# Reshaping an antibody against a bacterial DUF4926 protein

The surface this antibody covers is a set of beta strands and adjoining loops, where leucines and valines mix with polar side chains and exposed backbone. It belongs to a bacterial DUF4926 domain-containing protein.

Target sequence: MNHPIQLLDVVALTEDRPEDKLERGQVGTVVEQLAPGVFEVEFSDNGGLTYAMLALRADQLLVLRYRPATAS

Starting antibody variable domains: VH: QVQLVQSGAEVKKPGSSVKVSCKASGGTFKLKGAHWVRQAPGQGLEWMGIIVEPNVTLYYNQRFKGRVTITADESTSTAYMELSSLRSEDTAVYYCARMVLSSATGEYSSVWGQGTLVTVSS VL: DIVMTQTPLSLSVTPGQPASISCRSSQSVLDENGKNKLHWYLQKPGQSPQLLIYEASKRASGVPDRFSGSGSGTDFTLKISRVEAEDVGVYYCMQDLESPLTFGQGTKLEIK

Here is the predicted structure of the unmutated complex.
Amino acid sequence: MNHPIQLLDVVALTEDRPEDKLERGQVGTVVEQLAPGVFEVEFSDNGGLTYAMLALRADQLLVLRYRPATAS
Amino acid sequence: QVQLVQSGAEVKKPGSSVKVSCKASGGTFKLKGAHWVRQAPGQGLEWMGIIVEPNVTLYYNQRFKGRVTITADESTSTAYMELSSLRSEDTAVYYCARMVLSSATGEYSSVWGQGTLVTVSS
Amino acid sequence: DIVMTQTPLSLSVTPGQPASISCRSSQSVLDENGKNKLHWYLQKPGQSPQLLIYEASKRASGVPDRFSGSGSGTDFTLKISRVEAEDVGVYYCMQDLESPLTFGQGTKLEIK
Repeated sequence: MNHPIQLLDVVALTEDRPEDKLERGQVGTVVEQLAPGVFEVEFSDNGGLTYAMLALRADQLLVLRYRPATAS
Repeated sequence: QVQLVQSGAEVKKPGSSVKVSCKASGGTFKLKGAHWVRQAPGQGLEWMGIIVEPNVTLYYNQRFKGRVTITADESTSTAYMELSSLRSEDTAVYYCARMVLSSATGEYSSVWGQGTLVTVSS
Repeated sequence: DIVMTQTPLSLSVTPGQPASISCRSSQSVLDENGKNKLHWYLQKPGQSPQLLIYEASKRASGVPDRFSGSGSGTDFTLKISRVEAEDVGVYYCMQDLESPLTFGQGTKLEIK
């Protein structure tokens, strides 16, 4: 069961992006939806400083889960 | 307030290309996620495509079959749409637009350029 | 592609009277989060399109409350409770559930 990407989801990159100096596994937050399957993702350090903001496709993102899955 | 200002009207011959610019001003506008939409005279609105990354057009309406290239120059806050192999039916007003659902406001916003008339005639 | 069909294609309305415009999609535009990816635009004469209603029923900022939207899935309605002279133009529904984004044919509203 695929979880659809929503605003404010915490996501990780699924591939390196050398052109943007980002690596697979780097974590960001979905802050805007720009088109079907296209999201603006904000990457911030632990101090809350934004170090990158990119428009990315849904297939470049993995939605991260913080809690055990809930039975529906 | 962010504004999108487009280049001026153009008259082109069939078989040539046109490159329309869309410059963001009045704020920290991101050019990624700009949509392009056209409107033939007396007709409805037709989506053409969107840019996601600089110099890489991600999504096109398939009816244009590779005739559309959308790029952006972040240093000048300007996006570009180039349509090649022009035909008379490409005569239209071309709009750039940012259509965004934002987490900050929870609102959908839509900001459009003023439009650029491209006339294709022999 | 999702085809958006508007009816009527033209309206002539006496000021102060209501107007209603229908939009039907060839397939559901309800996303997996329960949101209808259906939006309404007005293009006034000589102007760029402007957003009126997003996600079927939510008014955009600055839009008067005489405009309302309703519907879900494939069948949507825009209503104007009391038409005013500045409401003249062409109304479009648009879906952004999937690419390509598609618009209805437009409904021209005129004052008689």

All structures and binding outcomes here are computed, with nothing measured at the bench. Numbering runs sequentially along each chain rather than following an antibody scheme. Each mutant is built on and compared with the template, the best design so far, which only an improvement replaces.

## Heavy-chain Gly33 to Asn and Leu101 to Arg

What do larger, polar side chains do here?

Result: Predicted affinity falls sharply. In the template, heavy-chain Gly33 grazes target Leu34, while heavy-chain Leu101 rests on target Leu7 and pairs backbones with Gln33. The mutant cannot be placed reliably, leaving the cause open.

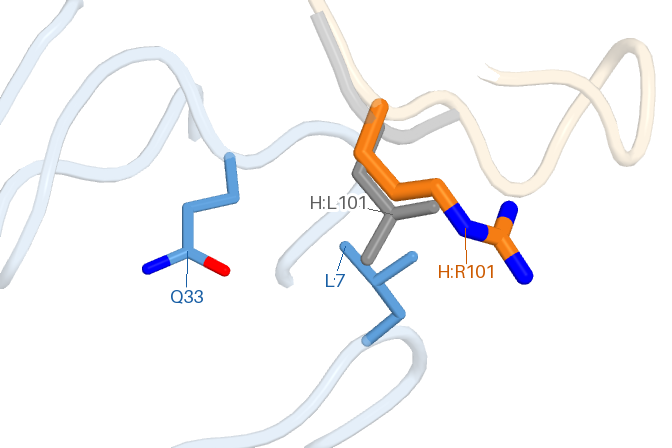
Heavy-chain Leu101 to Arg, with the old side chain gray, the new one orange, and target Leu7 and Gln33 blue. Throughout, dashed lines are the polar contacts of just the one model drawn; only those that persist from model to model count as bonds in the text.

## Heavy-chain Ser103 to Gly; light-chain Leu101 to His

How do added flexibility and polarity fare?

Result: The modelled interface deteriorates badly, with no dependable pose. Heavy-chain Ser103 normally hydrogen-bonds to target Val31, and light-chain Leu101 meets target Pro36. Glycine may loosen its loop, but histidine could also be responsible.

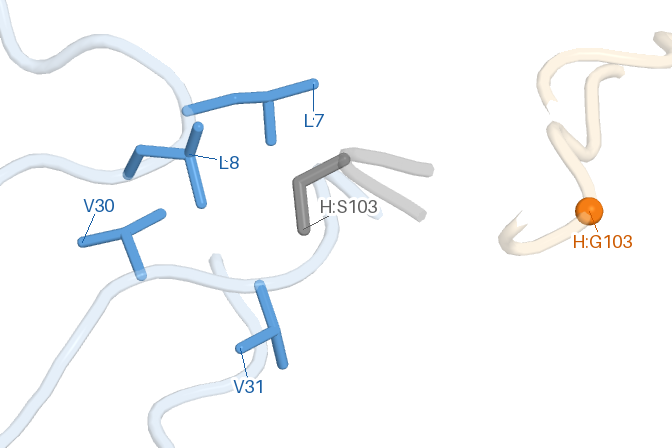
Heavy-chain Ser103 to Gly, overlaid on the earlier pose beside target Leu7, Leu8, Val30 and Val31.

## Light-chain Ser99 to Tyr

Does an aromatic ring suit the CDR-L3 loop?

Result: Predicted affinity rises, and this mutant becomes the template. Serine only brushes target Pro36, whereas tyrosine packs against it and hydrogen-bonds to its backbone. Aromatic rings sit well on proline, which plausibly outweighs the heavy-chain hydrogen bonds lost at target Leu34 and Met53.

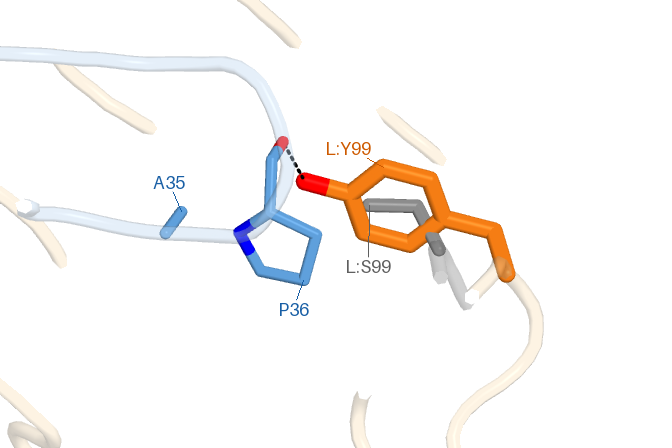
Light-chain Ser99 to Tyr beside target Ala35 and Pro36.

## Light-chain Asn33 to Trp and Leu101 to Trp

What about still larger rings?

Result: Predicted affinity drops steeply. Light-chain Asn33 ordinarily lies against target Pro4 and Gln6 and hydrogen-bonds to the Ile5 backbone. Tryptophan may be too bulky there or near target Pro36, though no trustworthy pose emerges.

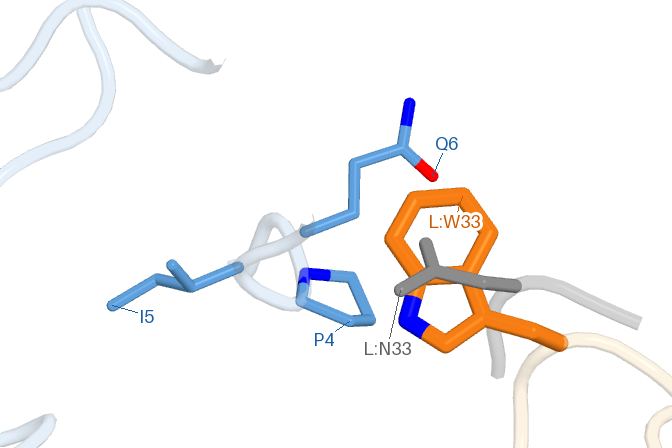
Light-chain Asn33 to Trp beside target Pro4, Ile5 and Gln6.

## Heavy-chain Thr57 to Tyr, Val100 to Lys, Ser102 to Lys and Ser103 to Trp

Do bulk and positive charge help?

Result: The modelled interface deteriorates severely, and placement becomes uncertain. In the template, heavy-chain Val100 contacts target Glu32 and Leu34, and heavy-chain Ser103 nestles among target Leu7, Leu8 and Val31. Crowding along this CDR-H3 loop is one possible explanation.

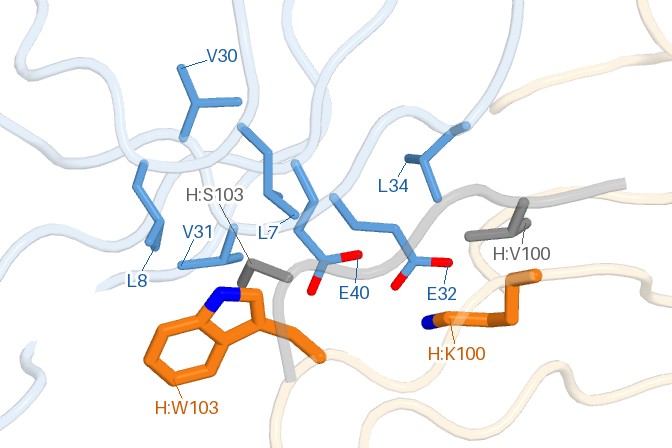
Heavy-chain Ser103 to Trp and Val100 to Lys near target Leu7, Leu8, Val31, Glu32 and Leu34.

## Heavy-chain Leu101 to Val; light-chain Leu101 to Val

What happens when both leucines shorten?

Result: Predicted affinity falls a long way. The heavy-chain leucine leans on target Leu7, while the light-chain one skims target Pro36. Without a reliable mutant pose, these contacts do not explain so large a loss.

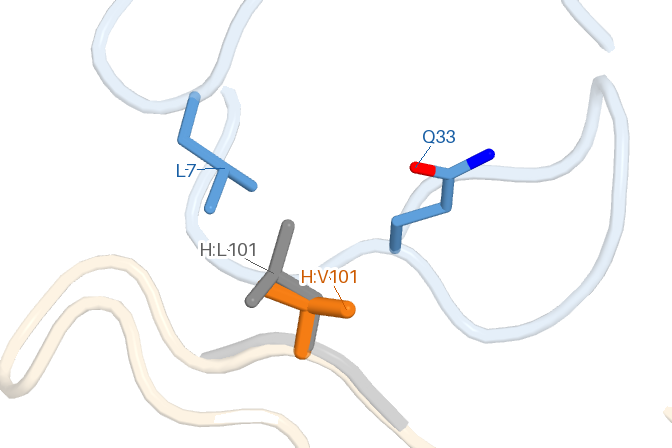
Heavy-chain Leu101 to Val beside target Leu7 and Gln33.

## Light-chain Val29 to Leu

Does an extra carbon in CDR-L1 matter?

Result: Predicted affinity holds about level, so the template keeps valine. Neither side chain steadily touches the target. Nearby, light-chain Asn33 trades packing against target Pro4 for a hydrogen bond to Gln6.

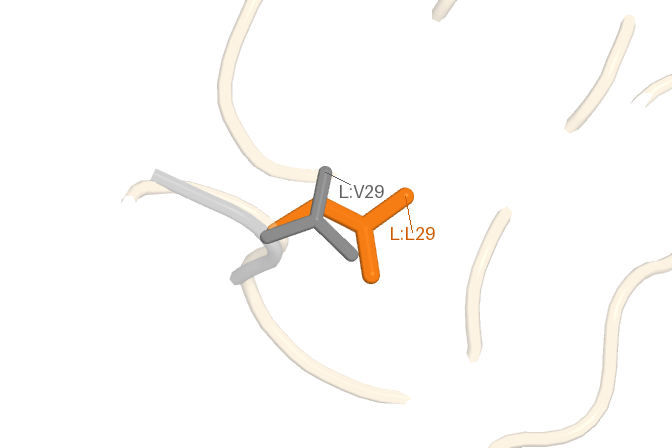
Light-chain Val29 to Leu, with no target residue close enough to draw.

## Heavy-chain Arg98 to Ile, Ser102 to Lys and Ser103 to Trp; light-chain Leu97 to Met

What comes of altering both CDR3 loops?

Result: The modelled interface deteriorates greatly, leaving no credible pose. Of the replaced residues, only heavy-chain Ser103 sits firmly against the target, at Leu7, Leu8 and Val31. That makes tryptophan a suspect, although its effect is not isolated.

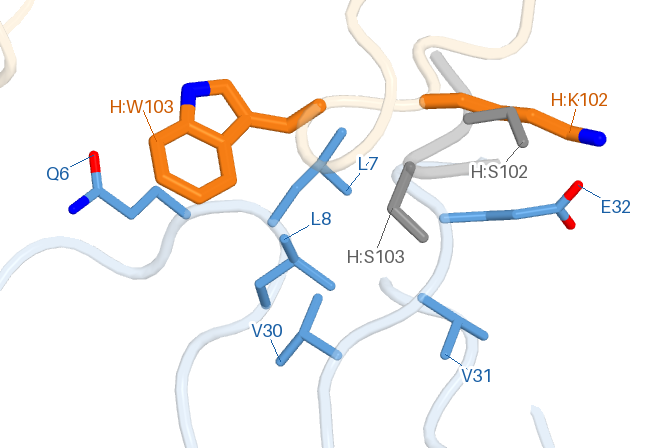
Heavy-chain Ser103 to Trp and Ser102 to Lys, overlaid on the earlier pose near target Leu7, Leu8, Val31 and Glu32.

## Heavy-chain Val52 to Leu and Ser103 to Ala

How does a little more hydrophobicity fare?

Result: The modelled interface improves, and both changes enter the template. Heavy-chain Leu52 keeps target Val38 and also reaches Leu34 and Ala35. Alanine gives up serine's side-chain hydrogen bond to target Val31 but preserves the packing and backbone pairing. A methyl group may suit those greasy surroundings, though either change could drive the gain.

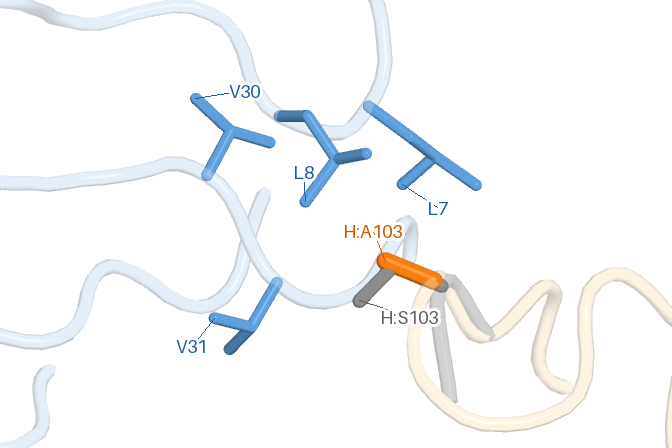
Heavy-chain Ser103 to Ala beside target Leu7, Leu8, Val30 and Val31.

## Heavy-chain Lys32 to Phe, Leu101 to Thr and Ser102 to Val; light-chain Glu32 to His

What if rings replace charges and CDR-H3 gains beta-branched residues?

Result: Predicted affinity falls. Phenylalanine loses the lysine's salt bridge to target Glu40 and its hydrogen bond to the Met53 backbone. The other changed positions keep their contacts, which points toward the lysine, although heavy-chain Leu52 also loses packing.

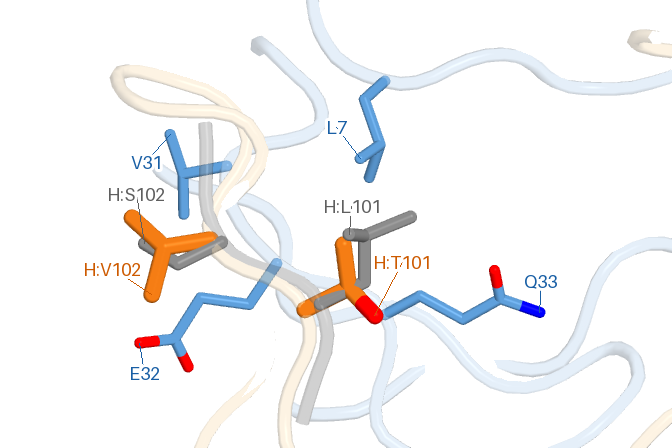
Heavy-chain Leu101 to Thr and Ser102 to Val beside target Leu7, Val31, Glu32 and Gln33.

## Heavy-chain Gly33 to Pro, Leu52 to Val, Thr57 to Ile and Leu101 to Ser

What follows from changing every heavy-chain binding loop?

Result: Predicted affinity rises, and all four changes carry forward. Threonine has no lasting contact, but isoleucine lies across target Val38, Ala55, Leu56 and Arg57. Proline and valine both meet target Leu34. Serine gives up target Leu7 yet retains the backbone bond to Gln33. Broader hydrophobic coverage probably contributes.

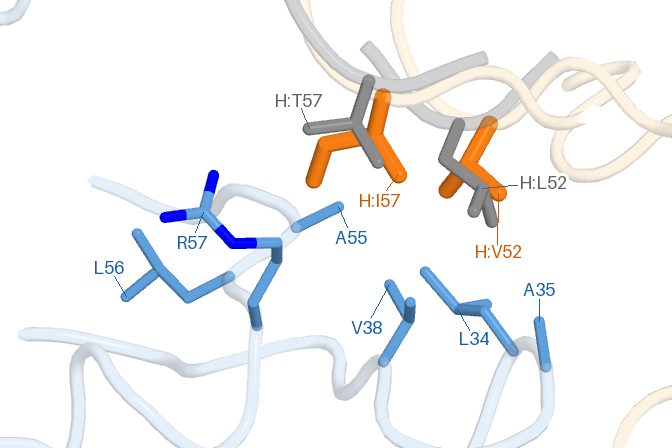
Heavy-chain Leu52 to Val and Thr57 to Ile beside target Leu34, Ala35, Val38, Ala55, Leu56 and Arg57.

## Heavy-chain Ile57 to Thr and Ser101 to Leu

What does reversing two of those changes do?

Result: The modelled interface deteriorates. Leucine regains target Leu7, but threonine merely grazes target Val38. The reversed pair therefore matters, and the contacts suggest that isoleucine is the more valuable member.

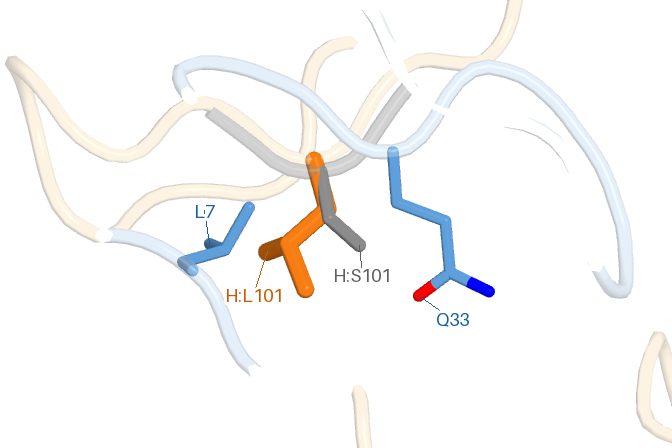
Heavy-chain Ser101 to Leu beside target Leu7 and Gln33.

## Heavy-chain Pro33 to Trp and Ala103 to Phe; light-chain Glu32 to Lys and Asp96 to Leu

Do more aromatics and fewer acids help?

Result: Predicted affinity plunges, and the antibody finds no convincing position. The rings replace compact residues lying against target Leu34 and the patch around Val31, so crowding is plausible. The altered charges near target Pro4 and Pro36 may also contribute.

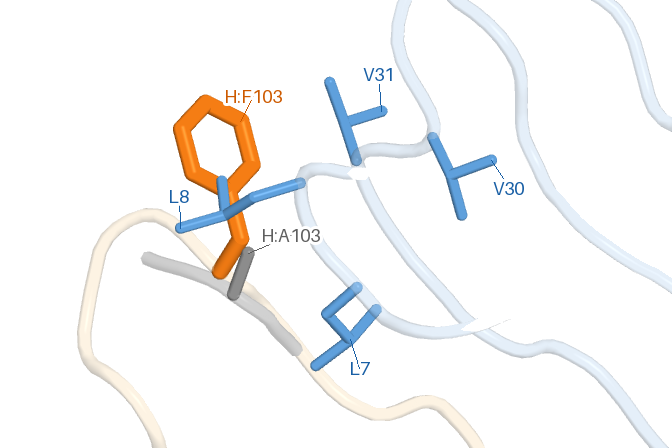
Heavy-chain Ala103 to Phe beside target Leu7, Leu8, Val30 and Val31.

## Heavy-chain Met99 to Leu, Ser101 to Leu and Ala103 to Ser; light-chain Tyr99 to Asp

How do two reversions combine with a new leucine and aspartate?

Result: The modelled interface deteriorates markedly. The reversions restore their earlier contacts, but aspartate lacks tyrosine's hydrogen bond to target Pro36. Heavy-chain Glu53 also approaches target Glu40, where like charges may repel.

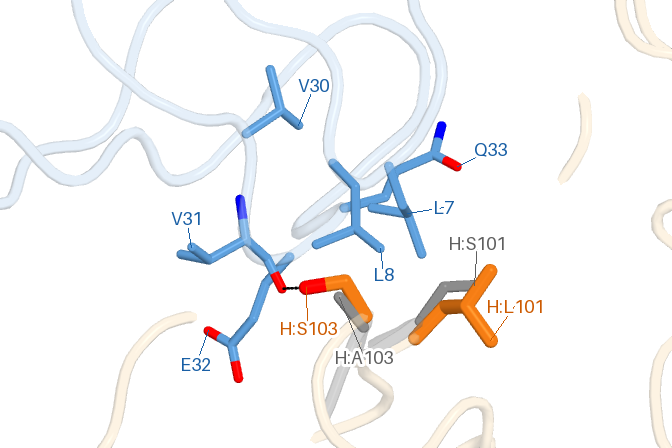
Heavy-chain Ala103 to Ser and Ser101 to Leu near target Leu7, Leu8, Val31 and Gln33.

## Heavy-chain Ile57 to Tyr; light-chain Glu32 to Leu

Does a CDR-H2 ring work with a greasier CDR-L1?

Result: Predicted affinity declines. Tyrosine touches target Ala35 and Val38 but leaves Ala55, Leu56 and Arg57. Leucine keeps glutamate's contact with target Pro4, so the ring's fit seems the likelier cause.

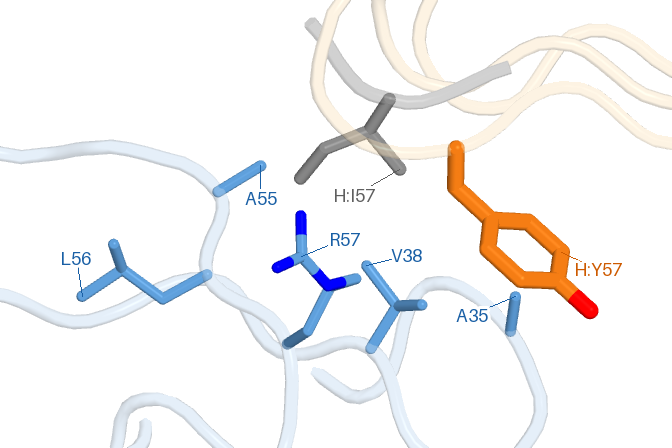
Heavy-chain Ile57 to Tyr beside target Ala35, Val38, Ala55, Leu56 and Arg57.

## Heavy-chain Ala103 to Arg; light-chain Glu98 to Leu

What does a shift toward positive charge bring?

Result: A large fall in predicted affinity follows. Arginine keeps the backbone bond to target Val31 but loses packing against it and Leu7, suggesting that a long, charged side chain fits this hydrophobic patch poorly. The light-chain change removes only a glancing contact with target Pro36.

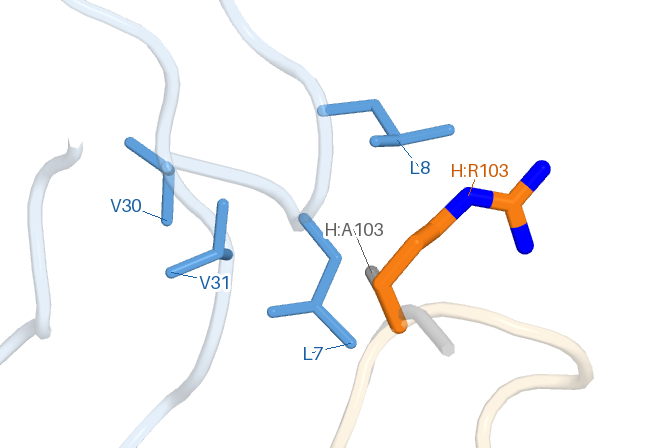
Heavy-chain Ala103 to Arg beside target Leu7, Leu8, Val30 and Val31.

## Heavy-chain Ile57 to Phe, Ser101 to Met and Ala103 to Ser; light-chain Ala60 to Tyr

What if all four side chains grow?

Result: The modelled interface deteriorates. Of isoleucine's target partners, phenylalanine retains only Val38, again suggesting a shape mismatch. Methionine picks up target Leu7 as serine loses it, and light-chain position 60 stays out of steady contact.

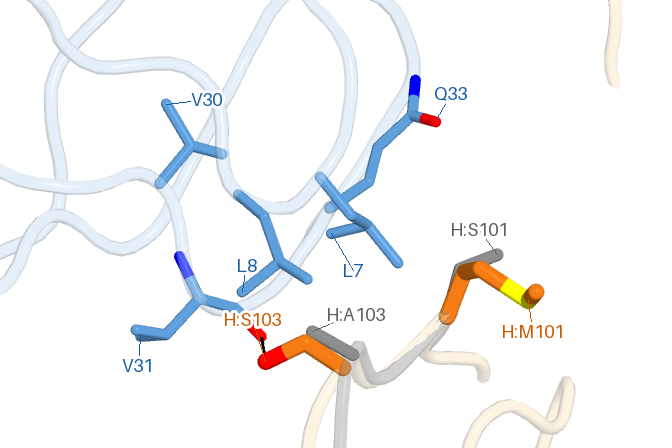
Heavy-chain Ala103 to Ser and Ser101 to Met near target Leu7, Leu8, Val31 and Gln33.

## The design and its target

The best design combines heavy-chain Gly33 to Pro, Thr57 to Ile, Leu101 to Ser and Ser103 to Ala with light-chain Ser99 to Tyr. Its predicted affinity is far above the starting antibody's, and its interface is modelled with moderate confidence.

Final sequence: VH: QVQLVQSGAEVKKPGSSVKVSCKASGGTFKLKPAHWVRQAPGQGLEWMGIIVEPNVILYYNQRFKGRVTITADESTSTAYMELSSLRSEDTAVYYCARMVSSAATGEYSSVWGQGTLVTVSS VL: DIVMTQTPLSLSVTPGQPASISCRSSQSVLDENGKNKLHWYLQKPGQSPQLLIYEASKRASGVPDRFSGSGSGTDFTLKISRVEAEDVGVYYCMQDLEYPLTFGQGTKLEIK

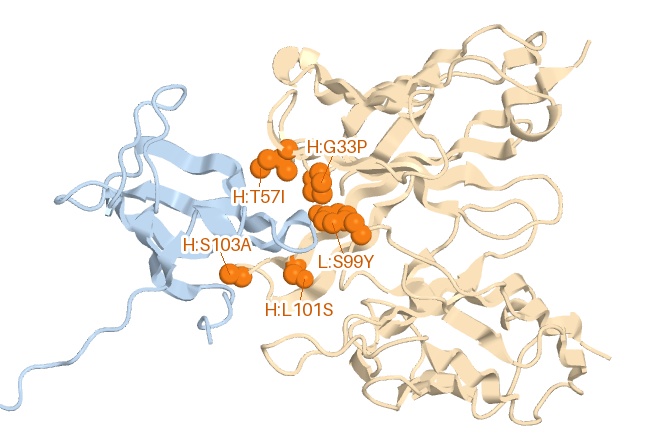
The final complex, with the target pale blue, the antibody pale orange and side chains that differ from the start as orange spheres.

The predictions favor a CDR-H3 whose backbone pairs with target Gln33 and Val31 through heavy-chain positions 101 and 103, with a small side chain such as alanine at 103. Compact hydrophobic residues extend the interface: heavy-chain Pro33, Val52 and Val100 on target Leu34, and heavy-chain Ile57 across target Val38 and Ala55 through Arg57.

They also favor light-chain Tyr99 on target Pro36, the only gain traced to a single change. Polar support comes from light-chain Asn33 at target Ile5 and Gln6, and from heavy-chain Lys32 and Arg98, which form salt bridges with target Glu40 and Glu32 respectively.

The warnings are less certain because they come from combined changes. The predictions lean against glycine or bulky residues at heavy-chain 103, aromatic rings at heavy-chain 57, and removing the positive charges that face the target's glutamates.